# Minibinder variants against a DUF523 domain-containing protein

The target is a DUF523 domain-containing protein from Gammaproteobacteria.

Target sequence: MKSKLLVSACLMGFQVRYNGSEKAQLAATLSRWQQAERLVIHCPELAAGLPTPRLPAEIVGGTGGDVLAGRARIVESDGRDVTGHYQLAAWLALHAAREAGCQAALLTDGSPTCGSQFVYDGSFRARRKAGAGVAAELLRAHGITVFSDGQIPQLLAWMAQREQDDDSV

Starting binder: REEELFNTPNFKEAERKAKNGEQISNKEVLGFMKDMKEIIGKPDYELFDKKAFKKMMEEQIEGYSR

The two are predicted to dock like this:
Amino acid sequence: MKSKLLVSACLMGFQVRYNGSEKAQLAATLSRWQQAERLVIHCPELAAGLPTPRLPAEIVGGTGGDVLAGRARIVESDGRDVTGHYQLAAWLALHAAREAGCQAALLTDGSPTCGSQFVYDGSFRARRKAGAGVAAELLRAHGITVFSDGQIPQLLAWMAQREQDDDSV
Amino acid sequence: REEELFNTPNFKEAERKAKNGEQISNKEVLGFMKDMKEIIGKPDYELFDKKAFKKMMEEQIEGYSR
Repeated sequence: MKSKLLVSACLMGFQVRYNGSEKAQLAATLSRWQQAERLVIHCPELAAGLPTPRLPAEIVGGTGGDVLAGRARIVESDGRDVTGHYQLAAWLALHAAREAGCQAALLTDGSPTCGSQFVYDGSFRARRKAGAGVAAELLRAHGITVFSDGQIPQLLAWMAQREQDDDSV
Repeated sequence: REEELFNTPNFKEAERKAKNGEQISNKEVLGFMKDMKEIIGKPDYELFDKKAFKKMMEEQIEGYSR
């Protein structure tokens, strides 16, 4: 059984268009994995039924783990509480990853859903703090490795190792 | 536990709508949240290792110190 990767839909288009030589290598590798049916392409925010265009949202009172535990909220810039939508998005992402047998995910950093190295601090002043969004935290809790779009060398190394291991007897 | 949540009518309907590109209503989101609270409860998702992160930040600060 070949290893599979859950990939945010926006990163598929973005990575091909705007990145340097490392991301050109990623685009080639992602295309190879897609052809081999090793990619599960998912968009958590669309899956959660949020309208488009979406107002900016930040986690208030913690990070994604705190949201999952009911200790923190996710609030749009106009004050609207969207915590439930973002929790649903995280659980939909987990189910998609588990049903397909994904061992890892590639998610956009910084969002209250997908951030894996940082999130915004809830001030709506572009201030970062270390932490993860609700989907990244939930996936990690269930043994799925999460890479951000800021961890391309690590992702490439992981993918190369999986190709090597999956092709060996 | 997670399989029980995934098998609820609310989650299955939300998943069907997500796959079809349909919007999920606030009422449907609330139904999911009630099921999640009942089935999952308040799990401890403090998976971000605050101790390891604090140690990493202290090492980076030492690297910035003269």

Every structure and every effect on binding reported here comes from computation, not experiment.

## 1. L5R+F11Y+A14L

Binder L5 rests on target W91, F11 on target W91, L92 and H95, and A14 on target L88. I'd call this candidate a heavy loser for predicted binding, so the start remains the working design. No reliable pose emerges. Added charge, polarity or bulk may disrupt this largely nonpolar patch, but the effects cannot be separated.

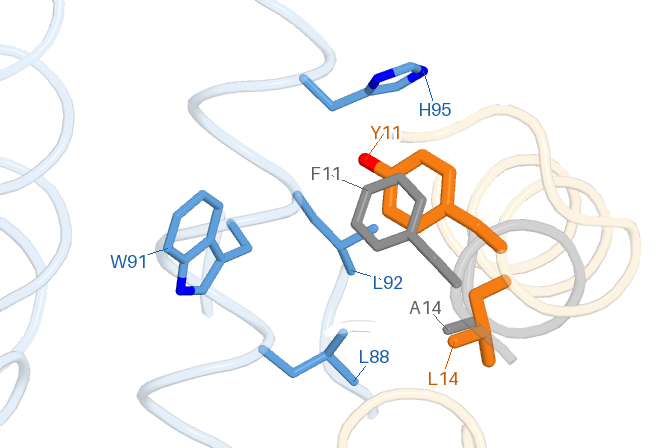
F11Y and A14L (old side chains gray, new orange) beside target L88, W91, L92 and H95 (blue). Here and below, any dashes link polar atoms that lie close in one sampled model; the text goes by what most predictions agree on, which may be fewer bonds.

## 2. L5F+V29L+I40V

Binder L5 and I40 touch target W91, while V29, in helix 3, meets target G84 and H85. Predicted verdict: a loss, and nothing is kept. All three positions retain their partners, and L29 adds target L88. However, the binder shifts and gives up packing elsewhere on target H142 and A141, suggesting that even swaps among hydrophobic residues can disturb the fit.

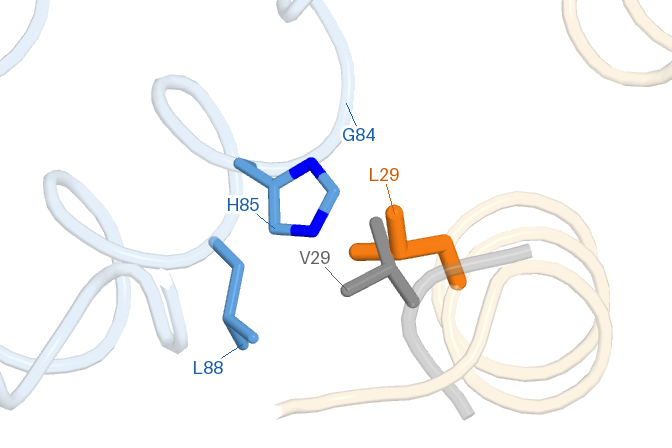
V29L beside target G84, H85 and L88.

## 3. F11I

Binder F11, in helix 2, spans target W91, L92 and H95. F11I is worth a look because it sharply impairs modelled binding on its own, and it is dropped. Isoleucine makes no lasting contact, and in binder helix 1, E2 and L5 leave target W91 while E3 loses its salt bridge to target R98. Hydrophobicity is apparently insufficient without the ring's shape and reach.

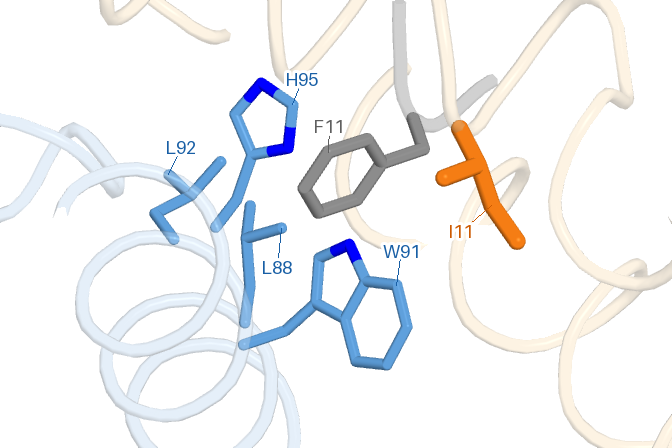
F11I beside target L88, W91, L92 and H95.

## 4. V29I+M33L+F48P

Binder V29 touches target G84 and H85, M33 touches target G84, and loop residue F48 has no regular partner. Predicted affinity: an improvement, making this the working design. I29 and L33 keep the same partners, and P48 reaches target A69. Elsewhere, binder F11 gains target L88 and Y64 gains target G84. Helix 3 may sit more snugly, though no single substitution can take the credit.

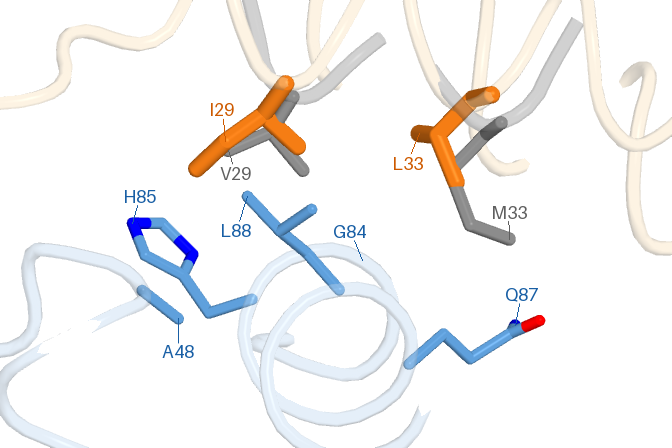
V29I and M33L beside target A48, G84, H85, Q87 and L88.

## 5. E2A+F11R+N26Y

Binder E2 touches target W91 and H142 and forms a salt bridge with R98. Binder F11 covers target L88, W91, L92 and H95, while N26 grazes target R80 and H85. According to the prediction, this candidate binds far worse than the working design, which stays. It cannot be placed with confidence. Charge in F11's nonpolar site is a plausible cause, although losing E2 may contribute.

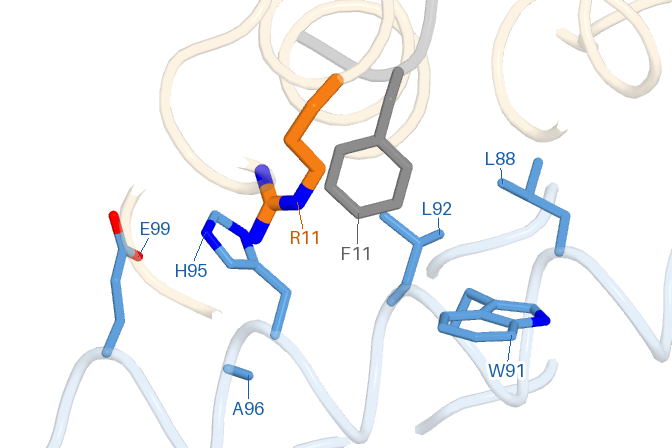
F11R, overlaid on the earlier design's pose, near target L88, W91, L92 and H95.

## 6. F11E

Binder F11 lies against target L88, W91, L92 and H95. I'd call F11E a severe loser for computed binding, so phenylalanine stays. There is no trustworthy pose to inspect. Glutamate probably both forfeits the ring's packing and pays to shed water beside the target's leucines.

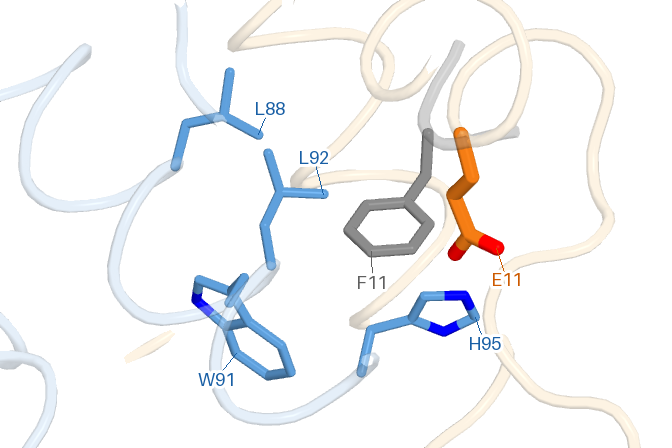
F11E beside target L88, W91, L92 and H95.

## 7. F6Y+K19R+M56I

Binder F6 contacts target W91, L94 and H95, K19 has no stable partner, and M56, in helix 4, meets target G70 and R73. Computed verdict: a loss, leaving the working design unchanged. Y6 loses target L94, I56 loses target R73, and R19 remains unengaged. Binder E15 also slips off target L92, so several small packing losses may add up.

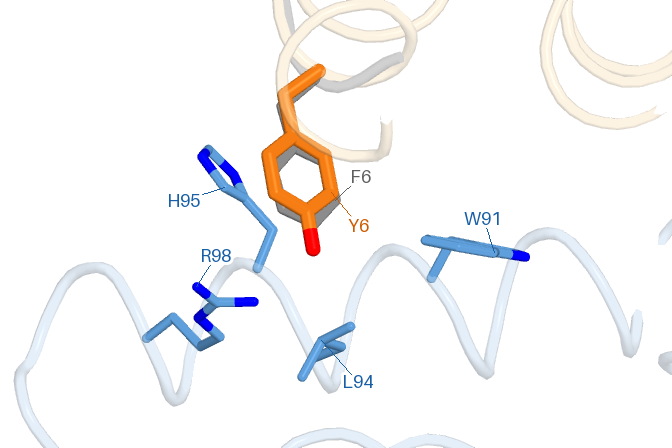
F6Y beside target W91, L94, H95 and R98.

## 8. R1G

R1, at the binder's N-terminus, has no persistent contact with the target. R1G deserves a look because it improves predicted binding, and it joins the working design. Glycine has no steady partner either, so the contacts do not explain the gain.

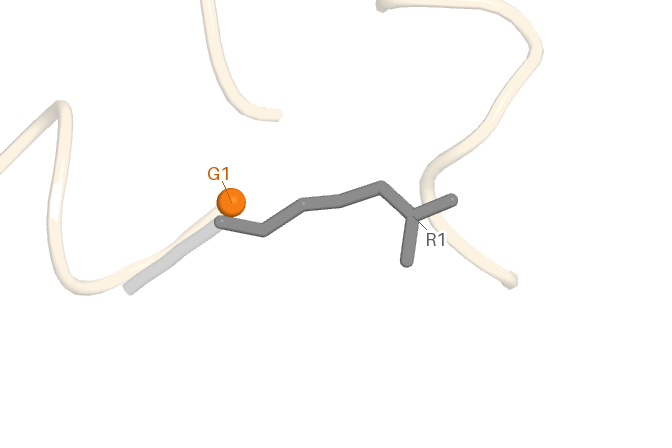
R1G, with no target residue near enough to draw.

## 9. F6A

Binder F6, in helix 1, lies across target W91, L94 and H95. Modelled affinity: little departure from the working design, which keeps F6. Alanine touches only target H95, and the salt bridge from binder E3 to target R98 disappears. Both ring and bridge seem dispensable here: a visible contact need not contribute much.

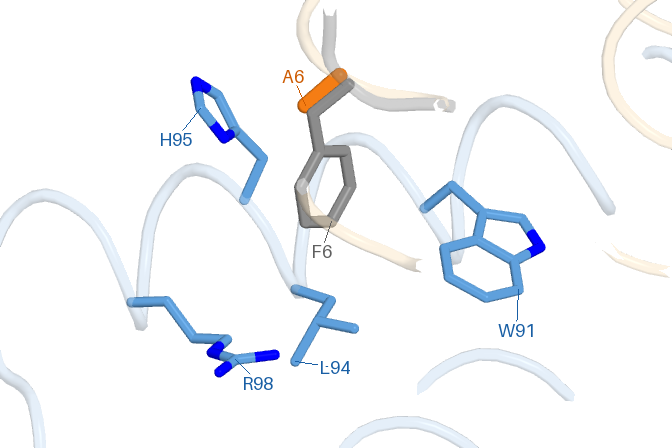
F6A beside target W91, L94, H95 and R98.

## 10. P48S

Binder P48 sits against A69 of the target. According to the prediction, P48S binds about as well as the working design, and it is not adopted. Serine trades that packing for a hydrogen bond to target R71, apparently an even exchange.

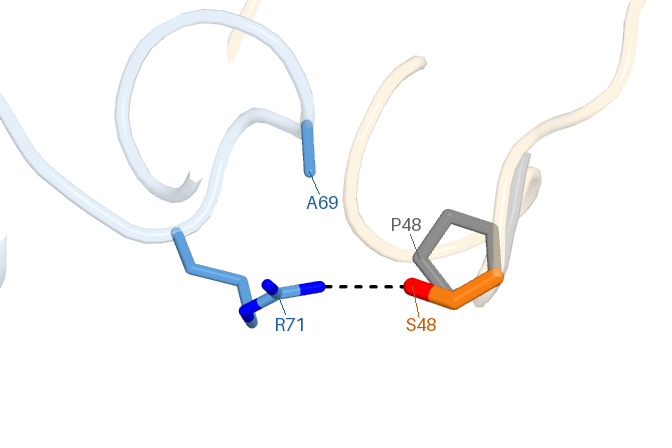
P48S beside target A69 and R71.

## 11. L33F

Binder L33, in helix 3, covers target G84. I'd call L33F a loser for predicted binding by a wide margin, and leucine stays. The ring keeps that contact and reaches target Q87, but binder M36 loses Q87 and P48 loses target A69. Glycine lets a neighboring helix approach closely, and a bulky ring probably crowds that approach.

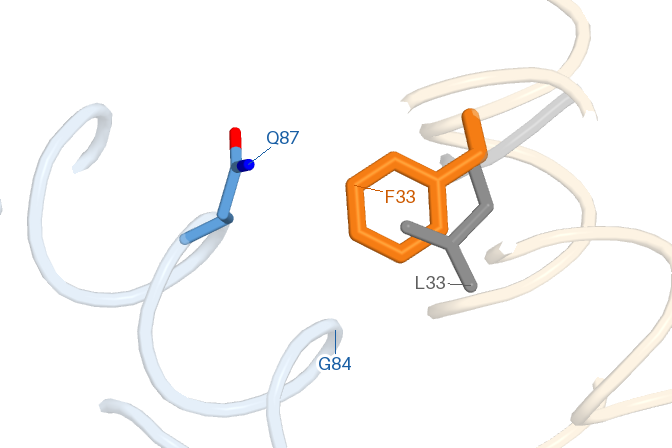
L33F beside target G84 and Q87.

## 12. I24L+F32V+P48E

Binder loop residue I24 touches target A48 and L88, F32 spans target Q87, L88 and W91, and P48 meets target A69. Predicted verdict: a loss, and all three are dropped. L24 moves to target G49, with a backbone hydrogen bond, but V32 only brushes target L88 and E48 disengages. Binder E15 also sits near the like-charged target E99. Losing F32's broad face is a likely cause, though it is not isolated.

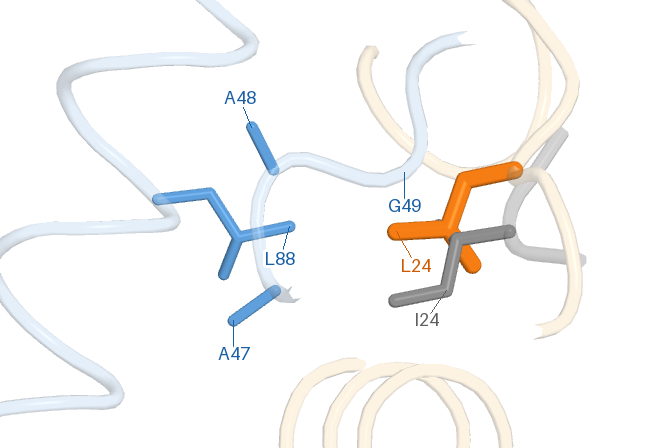
I24L beside target A47, A48, G49 and L88.

## 13. F6E+M36Q+M56L

Binder F6 touches target W91, L94 and H95, M36 meets target Q87 and W91, and M56 meets target G70. Expected affinity: a steep decline from the working design, which stands. The binder shifts, with E6 retaining only target H95, Q36 skimming its old partners and L56 losing hold. Since F6A is tolerated, ring loss alone is an unlikely explanation. The new charge or weaker packing at 36 and 56 may matter more.

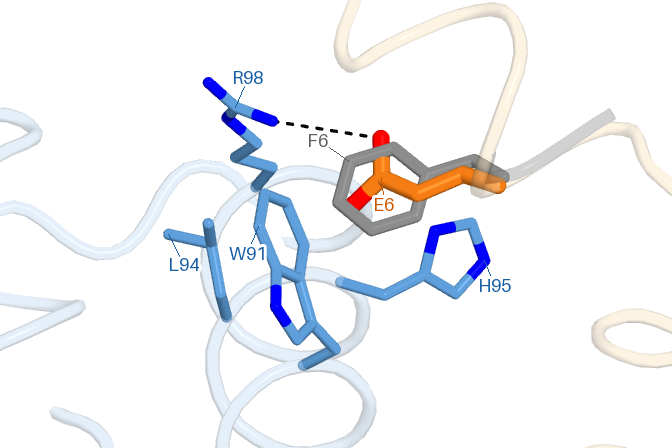
F6E beside target W91, L94, H95 and R98.

## 14. L5G+Y45F+D49N

Binder L5 leans on target W91, while binder loop residues Y45 and D49 graze target W91 and A69, respectively. The prediction has this candidate binding far worse than the working design, so it is discarded. F45 now packs against target W91 and N49 changes little, but G5 loses contact. In the shifted pose, hydrogen bonds to target H142 and H95 vanish. Glycine may both remove packing and loosen binder helix 1.

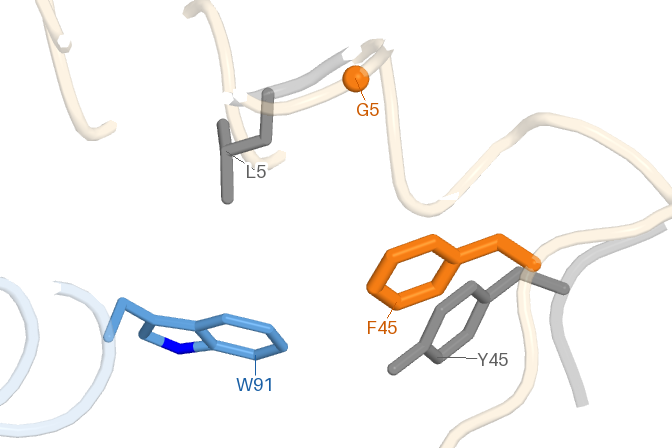
Y45F and L5G around target W91, with the old binder overlaid on the new pose.

## 15. L33Y

Binder L33 rests on target G84. L33Y merits a look because it impairs computed binding, and it is set aside. Tyrosine touches target G84 and Q87, and binder M36 again loses Q87. A hydrogen bond to the backbone of target G84 may partly offset the crowding, which would explain a milder loss than with phenylalanine.

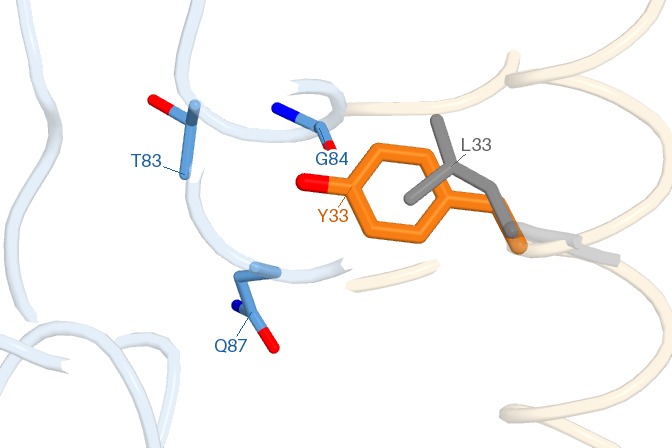
L33Y beside target T83, G84 and Q87.

## 16. E2I+P48F+M56F

Binder E2 touches target W91, pairs with R98 and hydrogen-bonds to H142. Binder P48 and M56 meet target A69 and G70, respectively. Predicted affinity: about level with the working design, which is retained. I2 packs against E2's former partners, F48 adds target L68, and F56 adds target T83. Extra packing may balance the lost polar interactions.

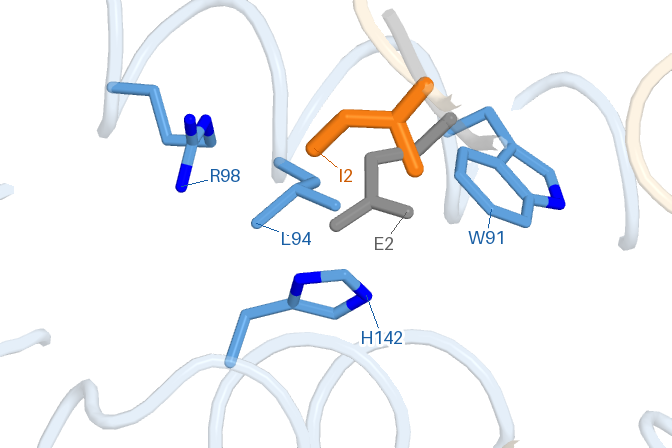
E2I beside target W91, L94, R98 and H142.

## 17. I40M

Binder I40, in helix 3, contacts target W91. According to the prediction, I40M binds better than the working design, and it is carried forward. Methionine keeps the same partner while binder I29 loses a contact with target L88, so the contacts alone do not explain the gain. A flexible, unbranched chain may fit the indole ring better.

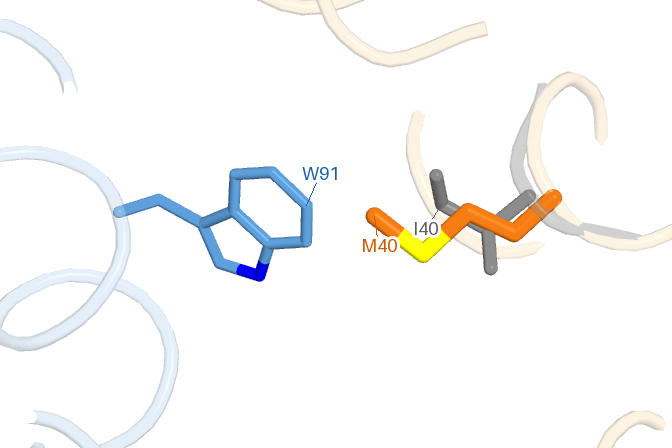
I40M beside target W91.

## The resulting design

The best design carries R1G+V29I+M33L+I40M+F48P. It is predicted to bind far better than the start, with a confidently modelled interface.

Final binder: GEEELFNTPNFKEAERKAKNGEQISNKEILGFLKDMKEIMGKPDYELPDKKAFKKMMEEQIEGYSR

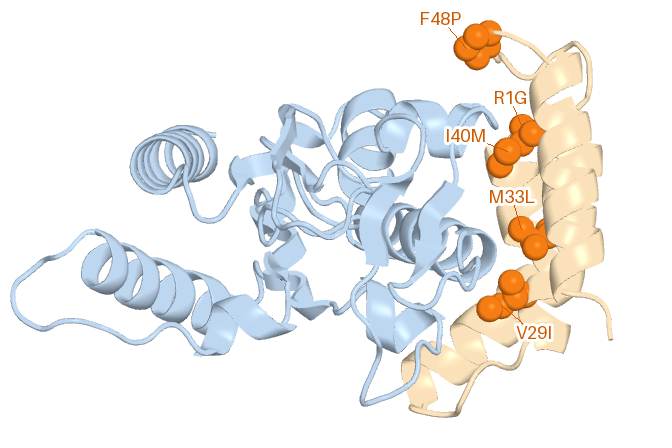
The final complex, with the target pale blue, the binder pale orange and side chains that differ from the start as orange spheres.

The predictions favor hydrophobic coverage of the target helix running through G84, Q87, L88, W91, L92 and H95. Phenylalanine at binder position 11 is the clearest requirement, since isoleucine and glutamate each fare far worse alone. Methionine is preferred to isoleucine at 40, and leucine to aromatic rings at 33. Binder L5, I29, F32 and M36 also appear useful as nonpolar packing residues, though that evidence comes from combined substitutions.

Binder positions 6 and 48 are more forgiving, accepting alanine and serine respectively, and glycine is favored at 1 for reasons the contacts do not reveal. The predictions argue against placing charge in the hydrophobic patch, stripping away the binder's L5 or F32 side chains beside target W91, and adding bulk over target G84.